# Nanobody design against a DUF1840 protein from Orrella

The target was a DUF1840 domain-containing protein from Orrella, and the sequence used may be just one domain of it. The binder was a nanobody (VHH) of 123 residues.

Target sequence: MLVTFSSKADMDVMMMEKDARQVLTAAGKITGPEIPERGVFTVEQIDEALHSLQLAIGQESASMDRHPDDQDEDEDDRKPKTKEVVLLAQRASPLMQMMRKSKQANAPVMWETGSGW

Starting nanobody: QVQLVESGGGLVQAGGSLRLSCAASGAVLRILFMTWFRQAPGKEREFVAAVDLTDDSTTYLPSVKGRFTISRDNAKNTVYLQMSSLKPEDTAVYYCGGLILLRGRSGVAYYYWGQGTQVTVSS

The site on the target combined a methionine-rich strand surface (L2, V13, M14, M16) with helical residues, including K18, D19 and the stretch from L87 to P94. Loop residues such as M11, D12 and W117 bordered it. Numbering runs sequentially along each chain and follows no antibody scheme.

At the start, the nanobody's CDR1, CDR2 and framework covered the strands, while CDR3 reached across to the helix around target Q90. All structures and effects on binding described here came from computation, not from experiment. Each design was made from the running best and compared with it, and every substitution was in the nanobody.

## Design 1: T35V and A109V

Together, T35V in CDR1 and A109V in CDR3 were predicted to be harmful. The new valines kept the old contacts, position 35 with target M14 and position 109 with target Q90. Binder F47 picked up target S115, but binder L101 lost its packing on Q90. A bulkier residue at 109 may have nudged CDR3 away from the helix, although the two substitutions were not separated.

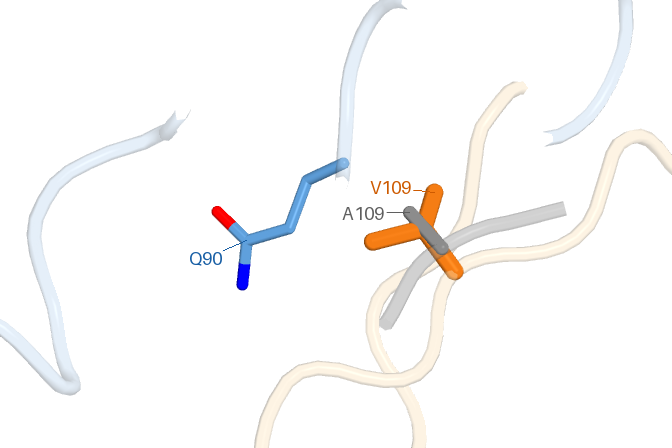
A109V is shown beside target Q90, with the old side chain in gray, the new one in orange and target residues in blue. In every panel, a dashed line is a polar contact in that particular model; the text counts only contacts that most of the models share.

## Design 2: A50V and Y111D

The calculation strongly disfavored A50V in CDR2 combined with Y111D in CDR3. Binder A50 had rested on target L2, and Y111 had lain across target V13, M14 and P94. No reliable complex was predicted for the variant. Putting a short, charged aspartate on that nonpolar patch was a plausible cause, but valine could also have crowded L2.

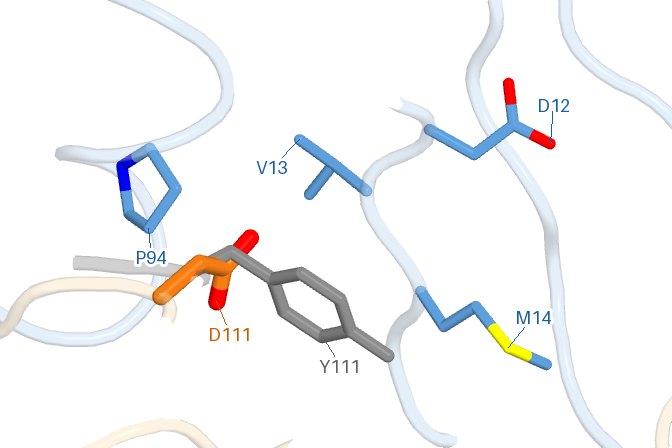
Y111D is shown with target D12, V13, M14 and P94.

## Design 3: F33Y, S57L and Y111R

F33Y, S57L and Y111R were expected to hurt badly as a set. Binder F33 in CDR1 had packed against target L2, M14 and M16, while S57 in CDR2 had only grazed M16. The variant had no dependable placement on the target. It brought a hydroxyl to one hydrophobic patch and a positive charge to the patch under Y111, and either might have been costly to bury.

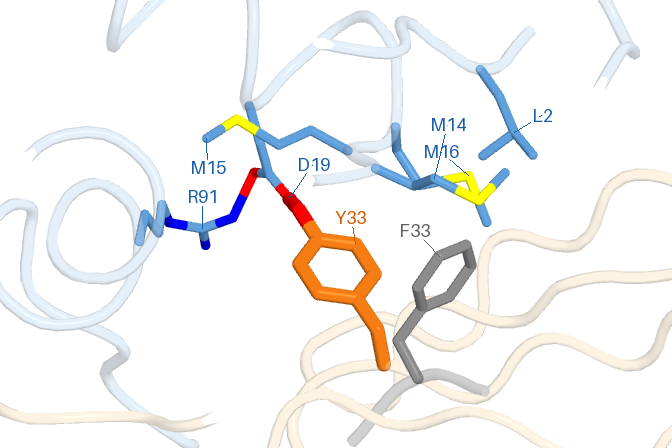
F33Y is shown among target L2, M14, M15, M16, D19 and R91.

## Design 4: L32H

On its own, L32H in CDR1 was predicted to be very harmful. The leucine had made only glancing contact with target Q90, yet with histidine the binding mode became uncertain. So light a contact did not explain the loss. The leucine may have helped to shape the loop next to binder F33.

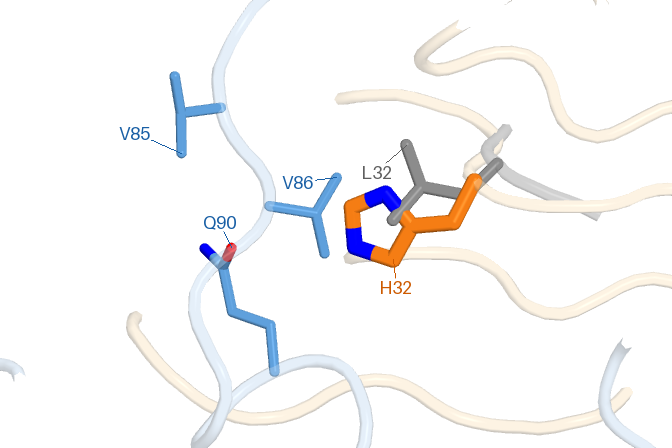
L32H is shown near target V85, V86 and Q90.

## Design 5: F33I

F33I was heavily disfavored by the calculation, and it yielded no trustworthy model of the complex. Isoleucine is hydrophobic too, but it is smaller than phenylalanine and branches close to the backbone. The result suggested that spanning target L2, M14 and M16 depended on the breadth of the flat ring, and that nonpolar character alone was insufficient.

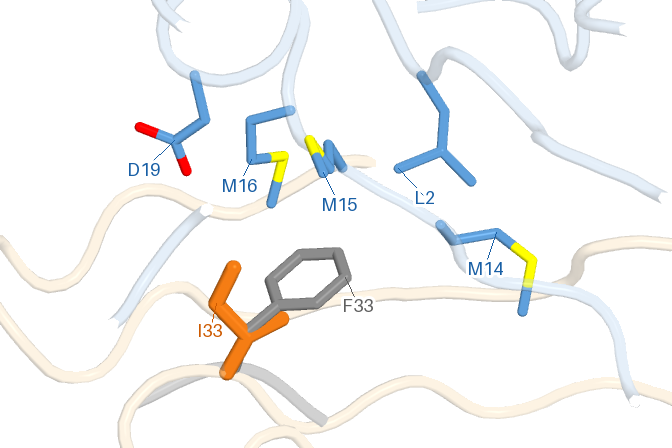
F33I is shown with target L2, M14, M15, M16 and D19.

## Design 6: D55W and Y110L

Pairing D55W in CDR2 with Y110L in CDR3 was expected to hurt a great deal. Binder D55 had formed a salt bridge with target K18, whereas Y110 had just brushed target P94. The variant could not be placed with confidence. Tryptophan cannot supply the charge for that bridge, which offered one explanation, though a cost from Y110L remained possible.

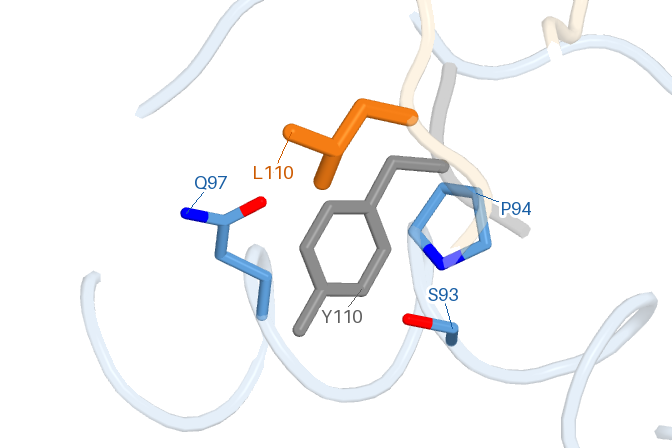
Y110L is shown near target S93, P94 and Q97.

## Design 7: L99V

The single CDR3 substitution L99V was predicted to be highly harmful. Leucine had packed against the ring of target P94, and with valine no convincing complex emerged. Valine is one carbon shorter and branches earlier, so it probably could not fill the same space against the helix.

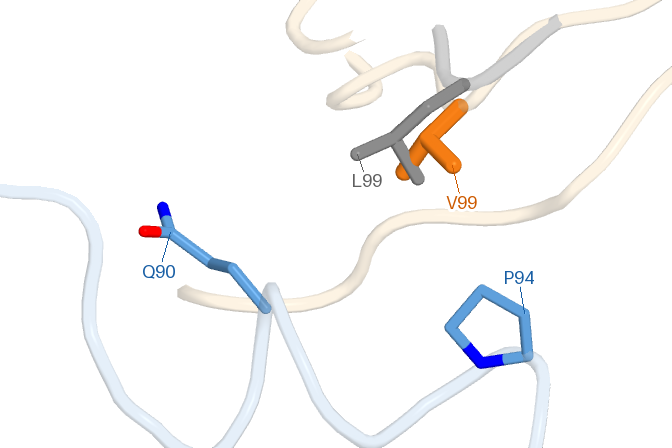
L99V is shown with target Q90 and P94.

## Design 8: D55Y

D55Y alone was expected to hurt severely, and the nanobody's position on the target became uncertain. As in design 6, an uncharged aromatic residue replaced the partner of target K18. With nothing else changed, the loss could be assigned to position 55. Both results fitted a need for the salt bridge, although poor room for a large ring would have fitted too.

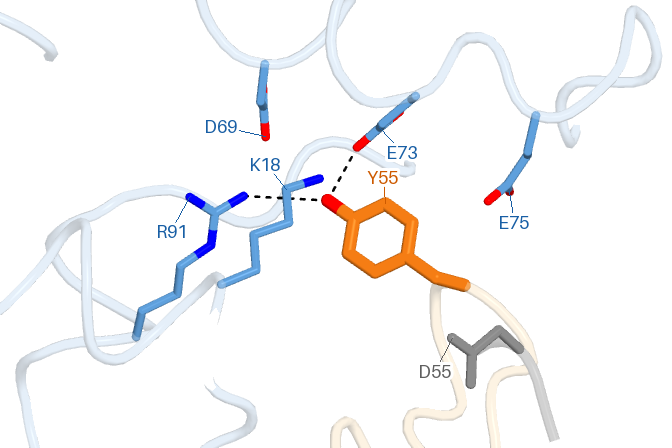
D55Y is shown with target K18, D69, E73, E75 and R91.

## Design 9: A109G

The calculation strongly favored A109G, which became the running best. Alanine had packed on target Q90, whereas glycine made a backbone hydrogen bond to target S93. Nearby, binder S106 gained a backbone hydrogen bond to Q90, and binder V108 came to pack on S93. Removing the methyl group apparently let CDR3 settle closer to the helix, perhaps aided by the wider range of backbone angles open to glycine.

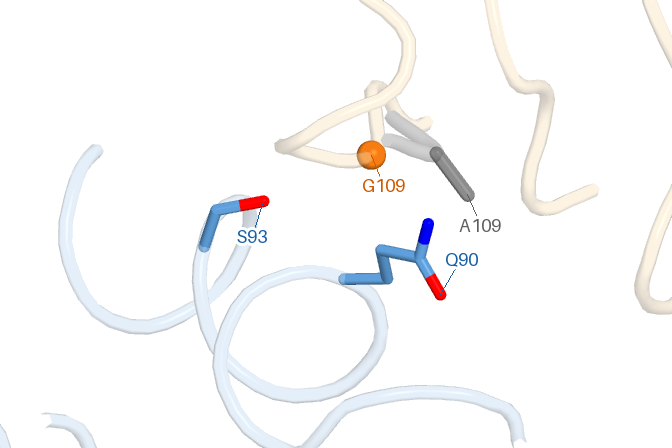
A109G is shown with target Q90 and S93.

## Design 10: G109L and Y110L

G109L together with Y110L was predicted to be very harmful. The running best had a backbone hydrogen bond from binder G109 to target S93 and a faint contact from Y110 to target P94, but the variant gave no credible pose. A leucine at 109 plausibly blocked the close approach that glycine allowed. However, Y110L had also been present in design 6 and was never tested alone.

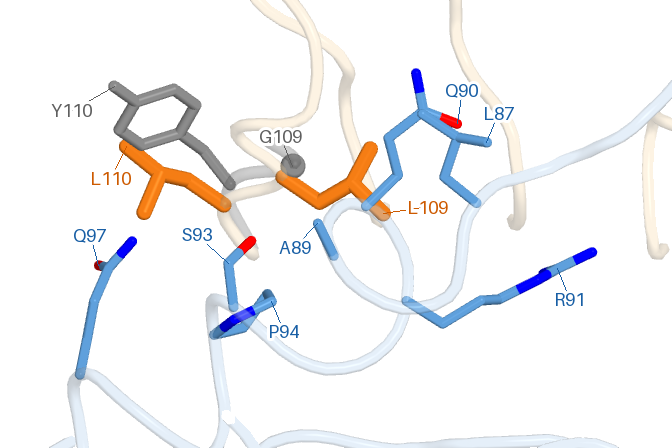
G109L and Y110L are laid onto the earlier design's pose, with target L87, A89, Q90, R91, S93, P94 and Q97.

## Design 11: V108E

V108E in CDR3 was expected to hurt. Glutamate packed on target S93 just as valine had, so the contacts did not account for the decline. One possibility was that the carboxylate lost some of its surrounding water without finding a positive partner.

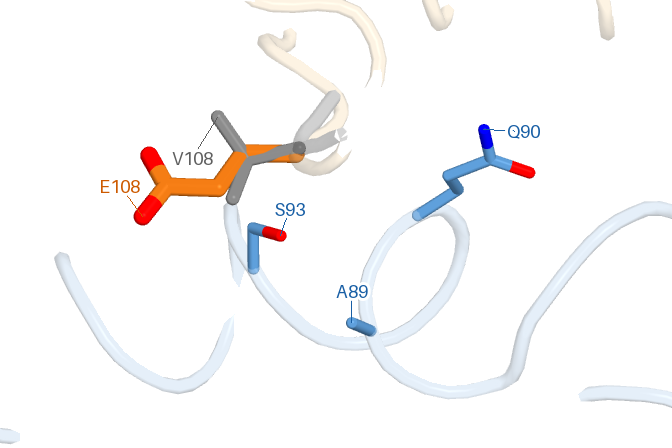
V108E is shown with target A89, Q90 and S93.

## Design 12: V108Y

V108Y was predicted to be harmless, with no clear benefit either. Tyrosine kept the contact with target S93 and extended to target A89, while binder T59 packed on target W117, as it had at the start. Position 108 appeared to have room for a large ring but to gain little from one. The running best kept its valine.

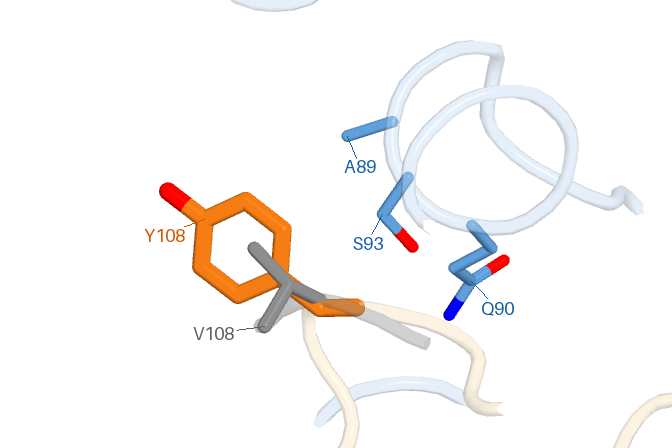
V108Y is shown with target A89, Q90 and S93.

## Design 13: V108N and Y111F

The combination of V108N and Y111F was expected to help, and both were carried forward. Asparagine still packed on target S93, and phenylalanine covered target V13, M14 and P94 as tyrosine had. Dropping the hydroxyl may have suited that nonpolar patch. With the contacts unchanged and the substitutions made together, neither could be given the credit.

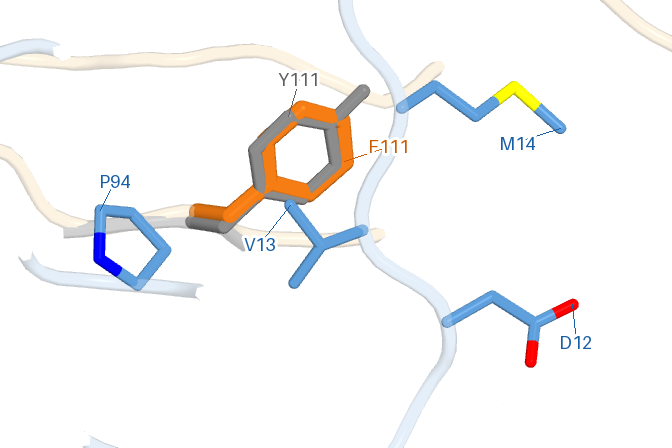
Y111F is shown with target D12, V13, M14 and P94.

## Design 14: V51P and L101I

V51P in CDR2 with L101I in CDR3 was sharply disfavored by the calculation. Binder V51 had been only marginally in touch with target M16, and L101 had packed on target Q90. No reliable pose was found for the pair. Proline restricts the backbone and lacks an amide hydrogen, so it may have distorted the strand leading into CDR2, a more drastic change than swapping leucine for its isomer.

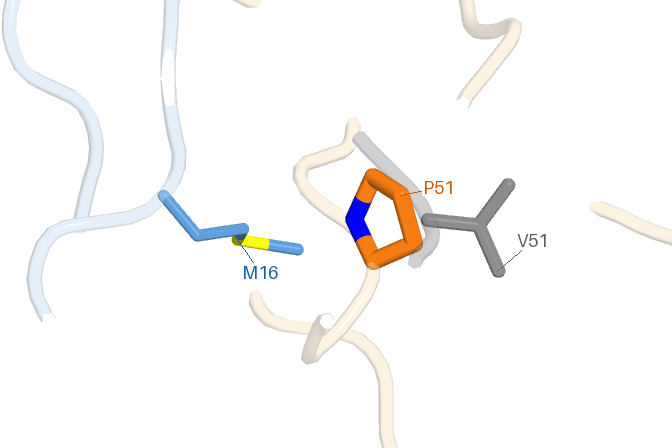
V51P is laid onto the earlier design's pose, near target M16.

## Design 15: A50E, N108Q and F111V

A50E, N108Q and F111V were together predicted to be highly harmful, leaving the binding mode unresolved. Glutamate put a charge where alanine had met target L2, and valine removed the ring that had covered target V13, M14 and P94. Either seemed a likelier cause than lengthening the amide next to target S93, but none of these substitutions was isolated.

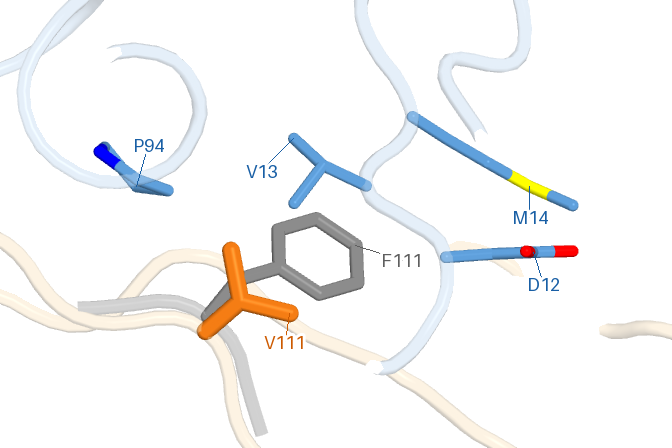
F111V is laid onto the earlier design's pose, with target D12, V13, M14 and P94.

## Design 16: L99E and G107A

The CDR3 pair L99E and G107A was expected to hurt substantially. Glutamate still packed on target P94, and alanine skimmed target Q90, where glycine had skimmed both A89 and Q90. Binder R30 gained a salt bridge with target E84, which evidently did not compensate. A charge against the nonpolar proline ring was a plausible penalty, as was reduced loop freedom at 107.

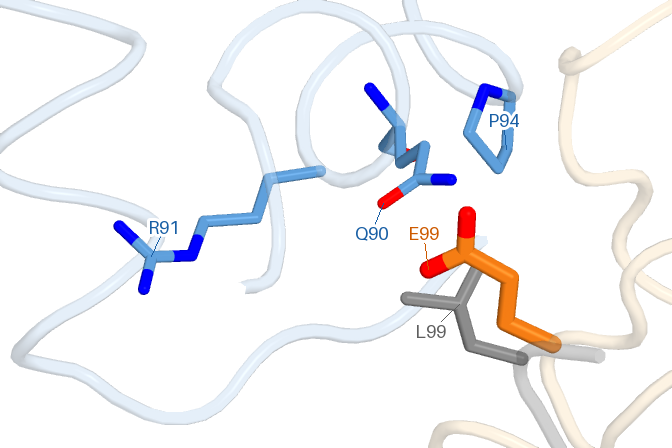
L99E is shown with target Q90, R91 and P94.

## Design 17: L32R, L99I and L101N

The calculation weighed heavily against L32R, L99I and L101N in combination. In the running best, these leucines packed on target V86, P94 and Q90, respectively. The variant had no well-defined pose. Arginine and asparagine made nonpolar contacts polar, and isoleucine at 99 shared the early branching of the valine in design 7, so any of them could have contributed.

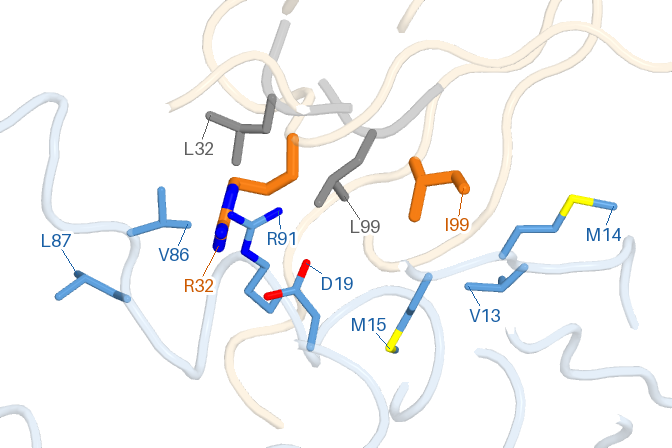
L99I and L32R are laid onto the earlier design's pose, with target V13, M14, M15, D19, V86, L87 and R91.

## Design 18: T58F, L101I and N108V

T58F, L101I and N108V were jointly predicted to be helpful, and this design became the running best. Position 58 in CDR2 had no consistent target contact before or after. Isoleucine kept the packing on target Q90, and the restored V108 only grazed Q90 and S93. Elsewhere, binder L32 packed on Q90 and binder T54 gained a hydrogen bond to target R91.

The gain may have come from a small shift in how the loops sat, but it could not be traced to one substitution. Because L101I was accommodated here, V51P became the likelier cause of the loss in design 14.

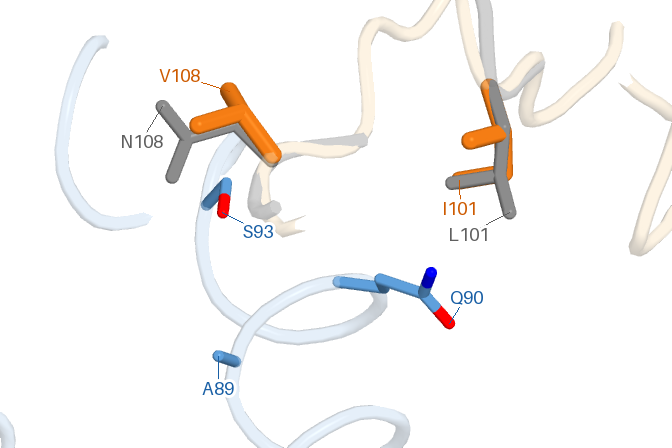
N108V and L101I are shown with target A89, Q90 and S93.

## Design 19: T54V and V108E

T54V with V108E was expected neither to help nor to hurt, and the running best was retained. Valine at 54 gave up the hydrogen bond to target R91 and packed on target L87 instead, perhaps an even trade. Glutamate at 108 stayed in light contact with target Q90 and S93. It may have mattered less than in design 11 because the position was now less engaged, or T54V may have offset its cost.

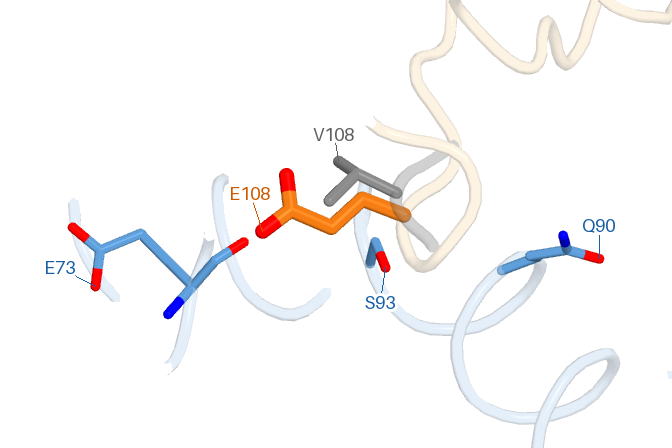
V108E is shown with target E73, Q90 and S93.

## The best design overall

Design 18 was the best overall, and the calculation favored it over the start by a wide margin, with a confidently predicted interface. It differed from the starting nanobody by T58F, L101I, A109G and Y111F.

Final nanobody: QVQLVESGGGLVQAGGSLRLSCAASGAVLRILFMTWFRQAPGKEREFVAAVDLTDDSFTYLPSVKGRFTISRDNAKNTVYLQMSSLKPEDTAVYYCGGLIILRGRSGVGYFYWGQGTQVTVSS

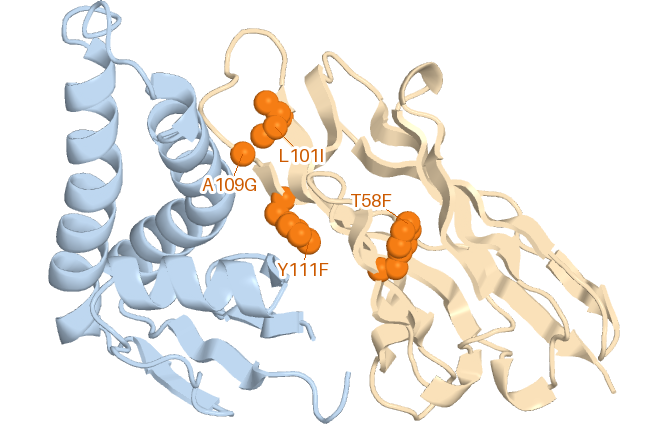
The whole final complex is shown with the target in pale blue, the binder in pale orange and side chains that differ from the start as orange spheres.

## What the predictions favored against this target

The target's strand surface called for broad hydrophobic cover. Binder F33 lay over target L2, M14 and M16, and a phenylalanine or tyrosine at 111 bridged target V13, M14 and P94. A small A50 sat against target L2. Framework F37, F47 and W113 extended the cover toward target W117 and M11, and W113 also hydrogen-bonded to the backbone of target D12.

Along the helix, the predictions favored leucine at 99 against target R91 and P94, and nonpolar residues at 32 and 101 against target Q90. Glycine at 109 gave the only predicted gain traceable to a single substitution, with backbone hydrogen bonds from binder G109 to target S93 and from binder S106 to Q90. Position 108 was comparatively permissive, although glutamate there was disfavored when tested alone.

Charge pairs completed the modelled interface. Binder D55 paired with target K18, binder R45 with target D12, and binder D52 with target K18 and R91, despite lying close to target D19.

The clearest things to avoid, each disfavored on its own, were isoleucine at 33, valine at 99, histidine at 32 and tyrosine at 55. Evidence from combined substitutions also argued, less firmly, against charges at 50, 99 or 111, proline at 51 and bulky side chains at 109.